The target is a bacterial ribosomal-protein-alanine N-acetyltransferase.

Target sequence: MKIIRKNPENLAPPIGSYAHLSIIPRDAEILVLSGQVGNDLEGNFPTNIEAQLRNALDNVLRNLASEGVSVEGIVKINIWMTELIDRAAFVTIWNEFHGGNPPSTTLAYVTALVQPAVKVEVEAWAAR

Starting antibody Fv (heavy chain H: and light chain L:, each numbered sequentially): VH: QVHLQQSGAELLRPGTSVKMSCKASGYNSTKHRMGWTKQRPGHGLEWIGDILASYDDINYNEKFKGKATLTADKSSSTAYMQFSSLTSEDSAIYYCARAQRLLFGDDAFDYWGQGTSVTVSS VL: DIILTQDELSNPVTSGESVSISCRSSKSLLNLDGHNFLNWFLQRPGQSPQLLIYLGSNRYSGVSDRFSGSGSGTDFTLEISRVKAEDVGVYYCQQTWDPPLTFGGGTKLEIK

All structures and binding effects described here are computed predictions, and none has been measured.

## Round 1

Four changes are made together: H:arginine 33 to asparagine, H:leucine 52 to valine, H:arginine 101 to lysine and L:leucine 32 to valine. The set is expected to hurt binding severely.

In the starting design, H:Arg33 and H:Arg101 hydrogen-bond to the backbone of target Phe45 and Gly43, respectively. H:Leu52 packs against target Asn44, and L:Leu32 against target Val114. Every replacement is smaller and may fall short of its partner, but the variant cannot be placed reliably on the target, and no single cause stands out. The starting design remains the baseline.

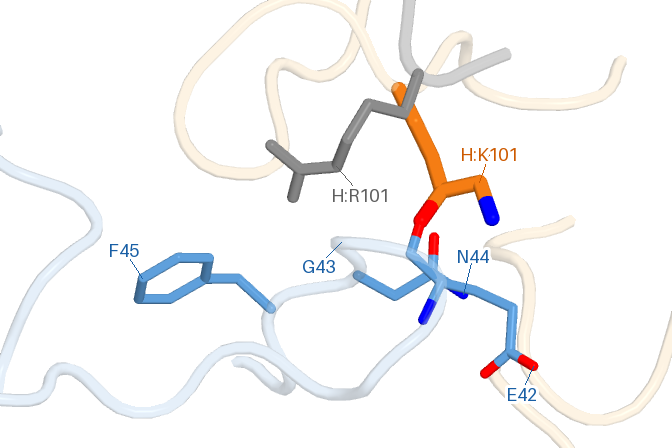
H:Arg101 to lysine near target Glu42, Gly43, Asn44 and Phe45, with the old side chain gray, the new one orange and target residues blue. Only one of the repeated predictions is pictured each time, with dashes for its possible hydrogen bonds; the text follows the consensus of the predictions, so the two can differ.

## Round 2

H:arginine 33, in CDR-H1, changes to leucine. This alone is expected to hurt greatly, and it is dropped.

Leucine's side chain cannot replace the hydrogen bond to the backbone of target Phe45, and no dependable complex emerges. The position probably needs a long hydrogen-bond donor, which would also fit the result with the shorter asparagine in round 1.

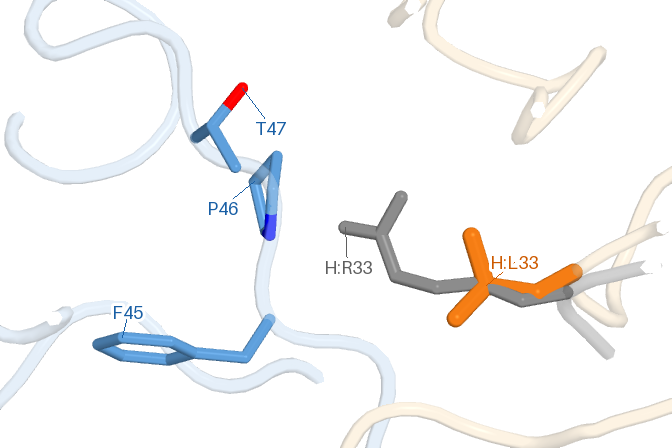
H:Arg33 to leucine beside target Phe45, Pro46 and Thr47.

## Round 3

Changing L:phenylalanine 37 to glutamine, in CDR-L1, is expected to make little difference.

The ring packs against target Gln115, whereas glutamine only grazes Gln115 and Pro116. L:Trp97 also loses its packing on target Gln115, and L:Asp98 on Pro116. In exchange, L:Asn31 packs against target Gln115 and L:Leu32 forms a backbone-to-backbone hydrogen bond with target Val114. The gains and losses appear to cancel, and the baseline keeps phenylalanine.

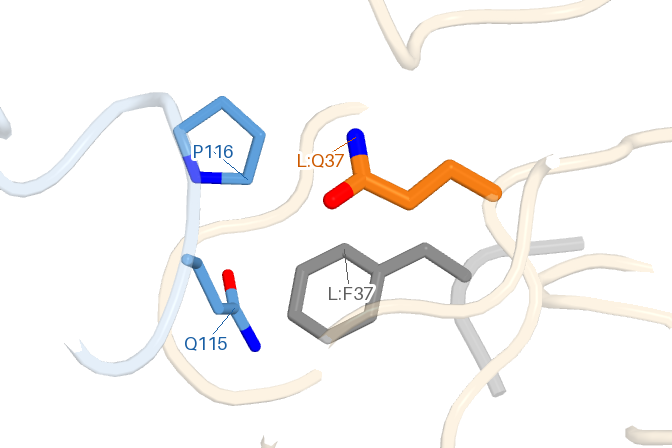
L:Phe37 to glutamine beside target Gln115 and Pro116.

## Round 4

H:leucine 52 to isoleucine, H:tyrosine 55 to isoleucine and L:leucine 32 to alanine are combined. They are expected to hurt badly and are not kept.

H:Tyr55, in CDR-H2, hydrogen-bonds to target Asp40 and Asn55 while packing against Asp40, Pro46 and Ala51. Isoleucine offers neither its hydroxyl nor its flat ring. That is a plausible reason the binding mode becomes uncertain, although the leucine changes may also disturb packing on target Asn44 and Val114.

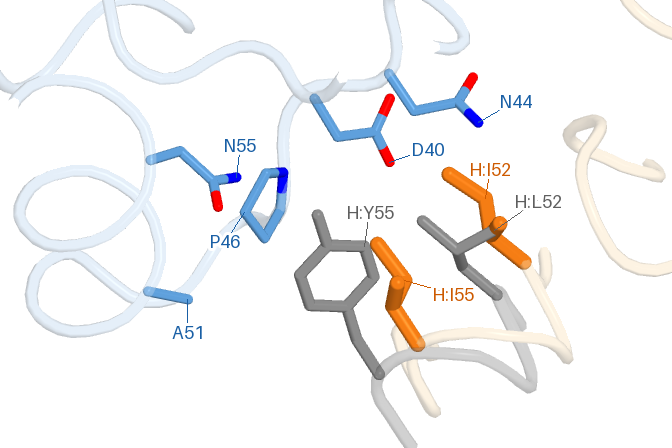
H:Tyr55 and H:Leu52, each to isoleucine, with target Asp40, Asn44, Pro46, Ala51 and Asn55.

## Round 5

H:phenylalanine 104, in CDR-H3, changes to tyrosine. The change is expected to help, and the variant becomes the baseline.

Phenylalanine only brushes target Gln115, while H:Tyr104 hydrogen-bonds to it through its own backbone. L:Asn31 also gains packing against target Val114. Since the new bond does not use the added hydroxyl, the benefit may come from a shift in how the loop sits.

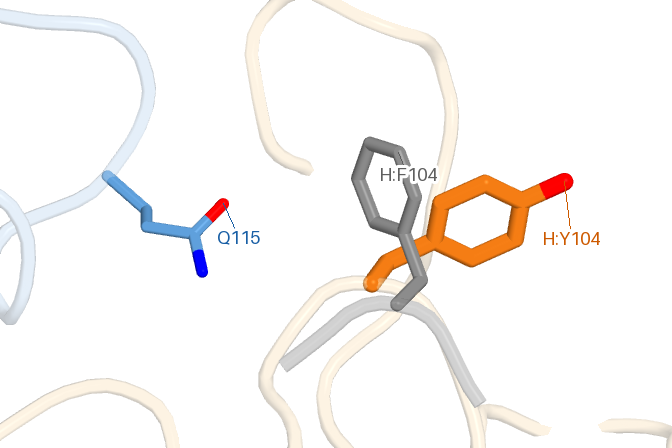
H:Phe104 to tyrosine beside target Gln115.

## Round 6

H:tyrosine 55 to alanine, H:tyrosine 104 to glutamine and L:leucine 32 to valine are together expected to hurt sharply. The baseline stands.

Alanine removes the ring and hydroxyl that engage the pocket around target Asp40 and Pro46. The other changes alter residues touching target Gln115 and Val114. With no trustworthy model of the complex, their separate effects are unknown.

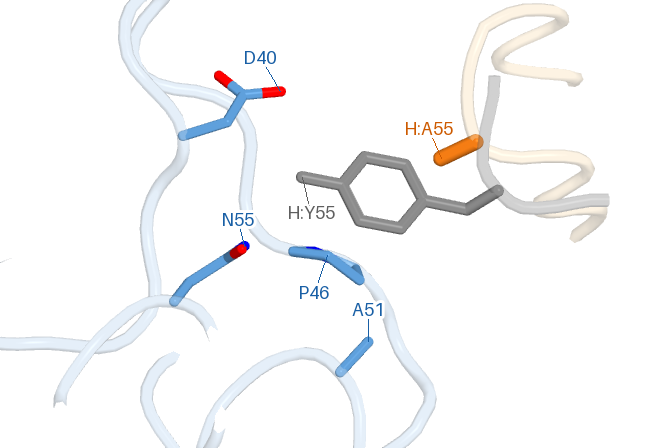
H:Tyr55 to alanine among target Asp40, Pro46, Ala51 and Asn55.

## Round 7

The changes are H:asparagine 59 to glycine, L:asparagine 31 to threonine and L:leucine 32 to proline. This combination is expected to hurt and is set aside.

Glycine gives up the hydrogen bond and packing that H:Asn59 makes with target Thr47. L:Asn31 packs against target Val114 and hydrogen-bonds to Gln115, but threonine hardly reaches either. L:Pro32 only skims target Val114, and H:Tyr104 loses its bond to target Gln115. The cost is probably spread across both chains.

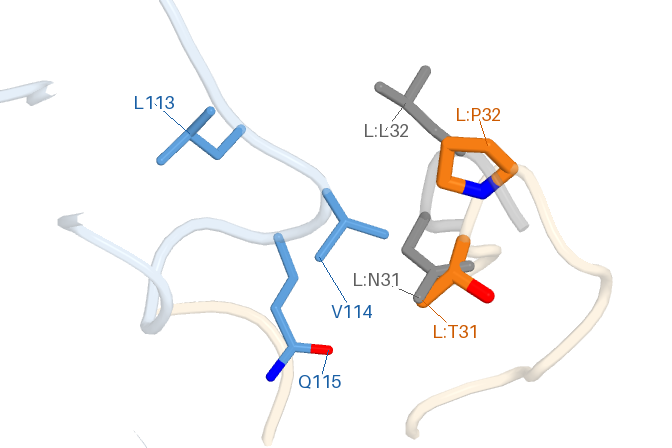
L:Asn31 to threonine and L:Leu32 to proline near target Leu113, Val114 and Gln115.

## Round 8

H:leucine 103 to glycine, in CDR-H3, is expected to neither help nor hurt appreciably.

Neither residue makes lasting contact with the target, which suggests that this side chain is dispensable. The baseline is unchanged.

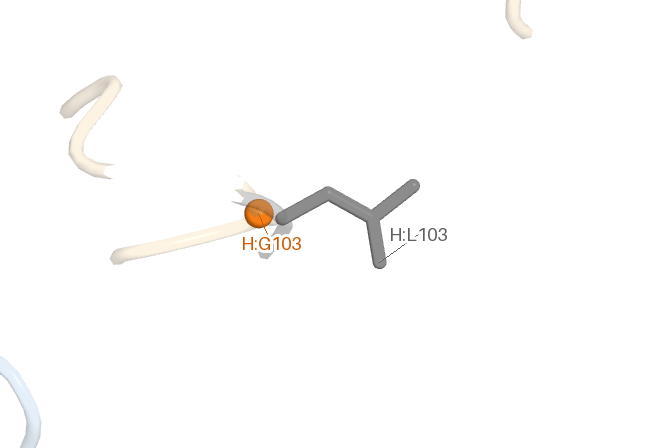
H:Leu103 to glycine, with no target residue near enough to show.

## Round 9

This round combines H:tyrosine 55 to glutamate, H:aspartate 57 to serine, L:asparagine 31 to phenylalanine and L:phenylalanine 37 to leucine. The group is expected to hurt heavily and is discarded.

In the baseline, H:Asp57 hydrogen-bonds to both the side chain and backbone of target Thr47, an arrangement serine may be too short to keep. H:Glu55 would bring a negative charge near target Asp40, and both light-chain changes alter contacts with target Gln115. These explanations are tentative because the variant has no well-defined position on the target.

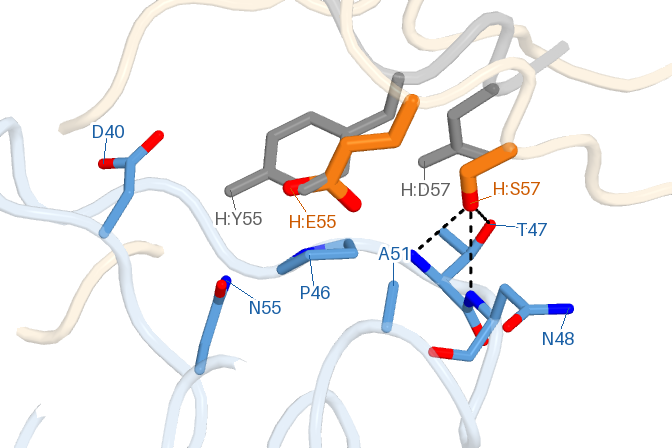
H:Tyr55 to glutamate and H:Asp57 to serine with target Asp40, Pro46, Thr47, Asn48, Ala51 and Asn55.

## Round 10

On its own, H:tyrosine 104 to valine is expected to hurt substantially. The baseline retains tyrosine.

Valine keeps the backbone bond to target Gln115 and adds packing against Asn39 and Phe45. Elsewhere, however, H:Lys31 loses its backbone bond to target Asn44, H:Arg101 its packing on target Gly43, and L:Asn31 its packing on target Val114. In this setting, the local gain seems to unsettle the wider interface.

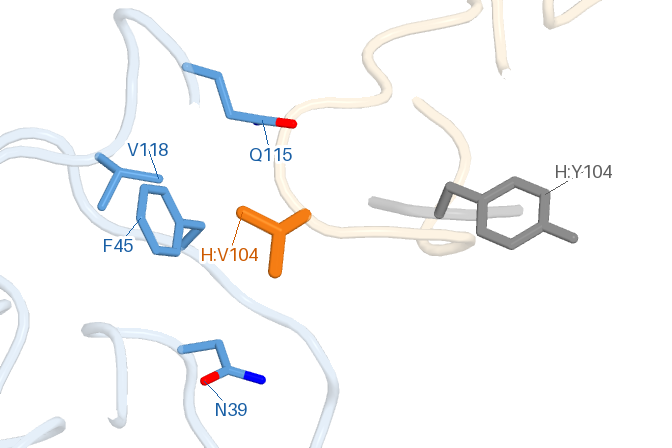
H:Tyr104 to valine near target Asn39, Phe45, Gln115 and Val118, with the old binder superimposed on the new pose.

## Round 11

H:aspartate 106, in CDR-H3, changes to histidine. It is expected to hurt by a wide margin and is not adopted.

Neither residue holds a steady contact with the target, and the only loss is the packing of L:Asn31 on target Val114. The contacts do not explain so large an effect.

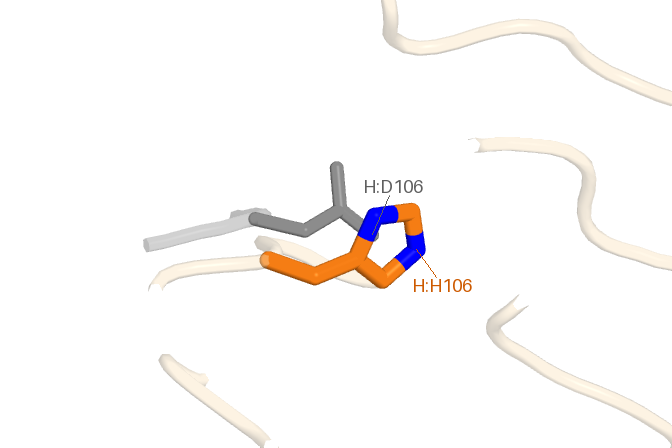
H:Asp106 to histidine, with no target residue within drawing range.

## Round 12

H:tyrosine 55 to glutamate is joined by H:tyrosine 104 to tryptophan, H:glycine 105 to asparagine and L:asparagine 31 to tyrosine. Together they are expected to hurt severely, leaving the baseline in place.

The H:Tyr55 ring is again removed. Larger residues also enter where H:Gly105 grazes target Phe45 and where H:Tyr104 and L:Asn31 bond to target Gln115. Crowding is possible, but the complex is too uncertain to confirm it.

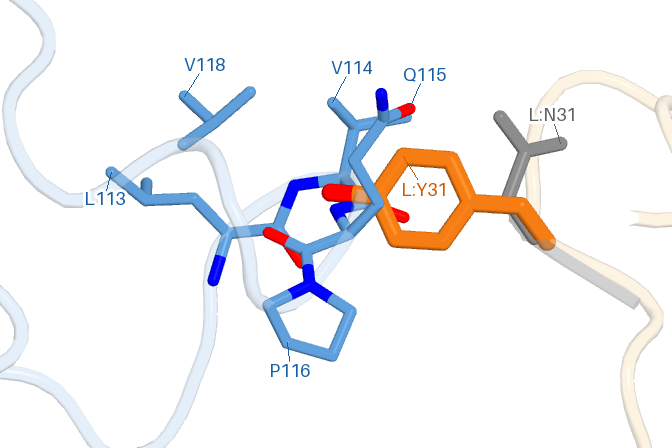
L:Asn31 to tyrosine near target Leu113, Val114, Gln115, Pro116 and Val118, with the variant superimposed on the baseline pose.

## Round 13

H:tyrosine 55 to glutamine, H:arginine 101 to tryptophan and L:asparagine 31 to tyrosine are expected to hurt greatly as a set. None is carried forward.

Glutamine can hydrogen-bond but lacks a ring to lay against target Pro46. Tryptophan may not reproduce the bond from H:Arg101 to the backbone of target Gly43, and tyrosine may crowd target Val114 and Gln115. Again, no reliable binding mode is found.

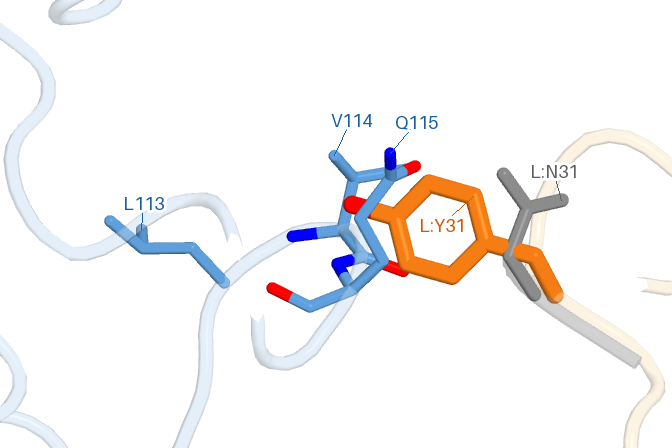
L:Asn31 to tyrosine near target Leu113, Val114 and Gln115, with the variant overlaid on the baseline pose.

## Round 14

The changes are H:asparagine 28 to aspartate, H:leucine 103 to glycine, H:tyrosine 104 to valine and L:aspartate 33 to phenylalanine. They are expected to help, and all four enter the baseline.

L:Asp33 scarcely meets target Val114, whereas phenylalanine packs against this hydrophobic residue as L:Leu32 lets go. H:Arg101 gains packing on target Phase-neighbor Phe45. H:Val104 only brushes target Gln115, and H:28 and H:103 make no steady contact before or after. Valine is unfavorable alone in round 10, so its companions apparently offset it, perhaps because the adjacent glycine loosens the loop. No single change can be credited.

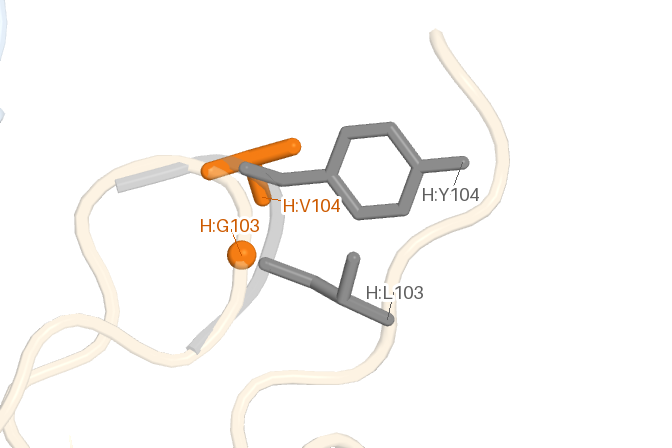
H:Tyr104 to valine and H:Leu103 to glycine, with no target residue close enough to appear.

## Round 15

H:lysine 31 to serine, H:glutamine 100 to leucine and H:aspartate 106 to histidine are made together. This set is expected to help and is kept.

H:Ser31 preserves the backbone bond to target Asn44 but gives up lysine's packing on Glu42. H:Arg101 now packs against target Glu42 and Asn44, releasing its bond to Gly43 and its packing on Phe45. H:Gly103 gains a backbone bond to target Asn39. H:100 stays clear of the target, and H:His106 lightly touches target Thr47 and Ala117. The shorter serine may make room for arginine at Glu42, though no change is isolated. The contrast with round 11 suggests that histidine's effect depends on its surroundings.

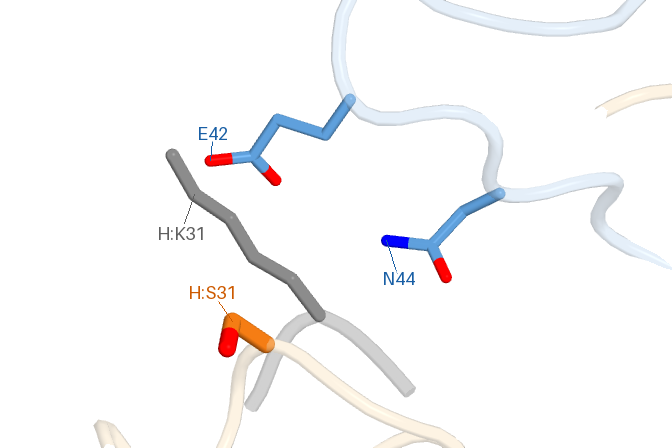
H:Lys31 to serine beside target Glu42 and Asn44.

## Final design

The best design carries the changes from rounds 14 and 15, with valine superseding the tyrosine from round 5. It is predicted to bind far better than the start, with a confidently modelled interface.

Final sequence: VH: QVHLQQSGAELLRPGTSVKMSCKASGYDSTSHRMGWTKQRPGHGLEWIGDILASYDDINYNEKFKGKATLTADKSSSTAYMQFSSLTSEDSAIYYCARALRLGVGHDAFDYWGQGTSVTVSS VL: DIILTQDELSNPVTSGESVSISCRSSKSLLNLFGHNFLNWFLQRPGQSPQLLIYLGSNRYSGVSDRFSGSGSGTDFTLEISRVKAEDVGVYYCQQTWDPPLTFGGGTKLEIK

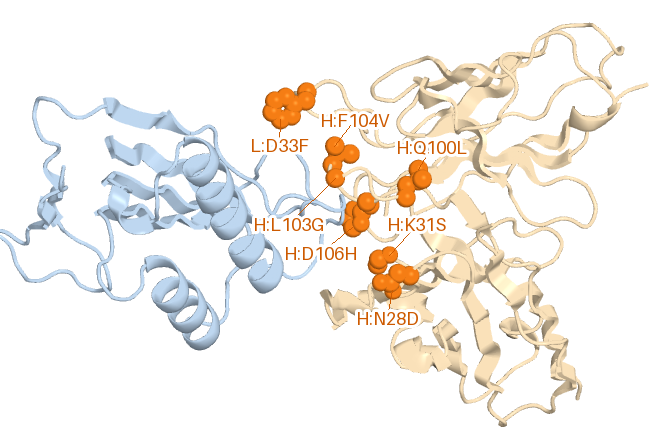
The final complex, with the target pale blue, the binder pale orange and side chains that differ from the start as orange spheres.

## What the predictions favor

Along the target loop from Asn39 to Thr47, the predictions favor hydrogen bonding supported by close packing. H:Arg33 supplies a long donor for the backbone of target Phe45. H:Tyr55 offers a hydroxyl near target Asp40 and Asn55 and a ring against Pro46 and Ala51. Short polar side chains at H:57 and H:59 hold target Thr47, and H:Leu52 covers target Asn44. In the final design, H:Arg101 forms a salt bridge with target Glu42, while the small H:Ser31 and H:Gly103 bond to the target loop through their backbones.

From target Val114 to Pro116, the predictions favor mostly aromatic packing, from L:Phe33, L:Trp97 and the more replaceable L:Phe37, with L:Asp98 also against Pro116. L:Asn31 and the backbone of H:Val104 hydrogen-bond to target Gln115.

The predictions argue against shortening H:Arg33 or making it nonpolar. They also discourage replacing H:Tyr55 or putting a large ring at L:31, although those changes are only tested in combination. Valine at H:104 and histidine at H:106 are best avoided as lone changes, since they are favored only within the combinations tested.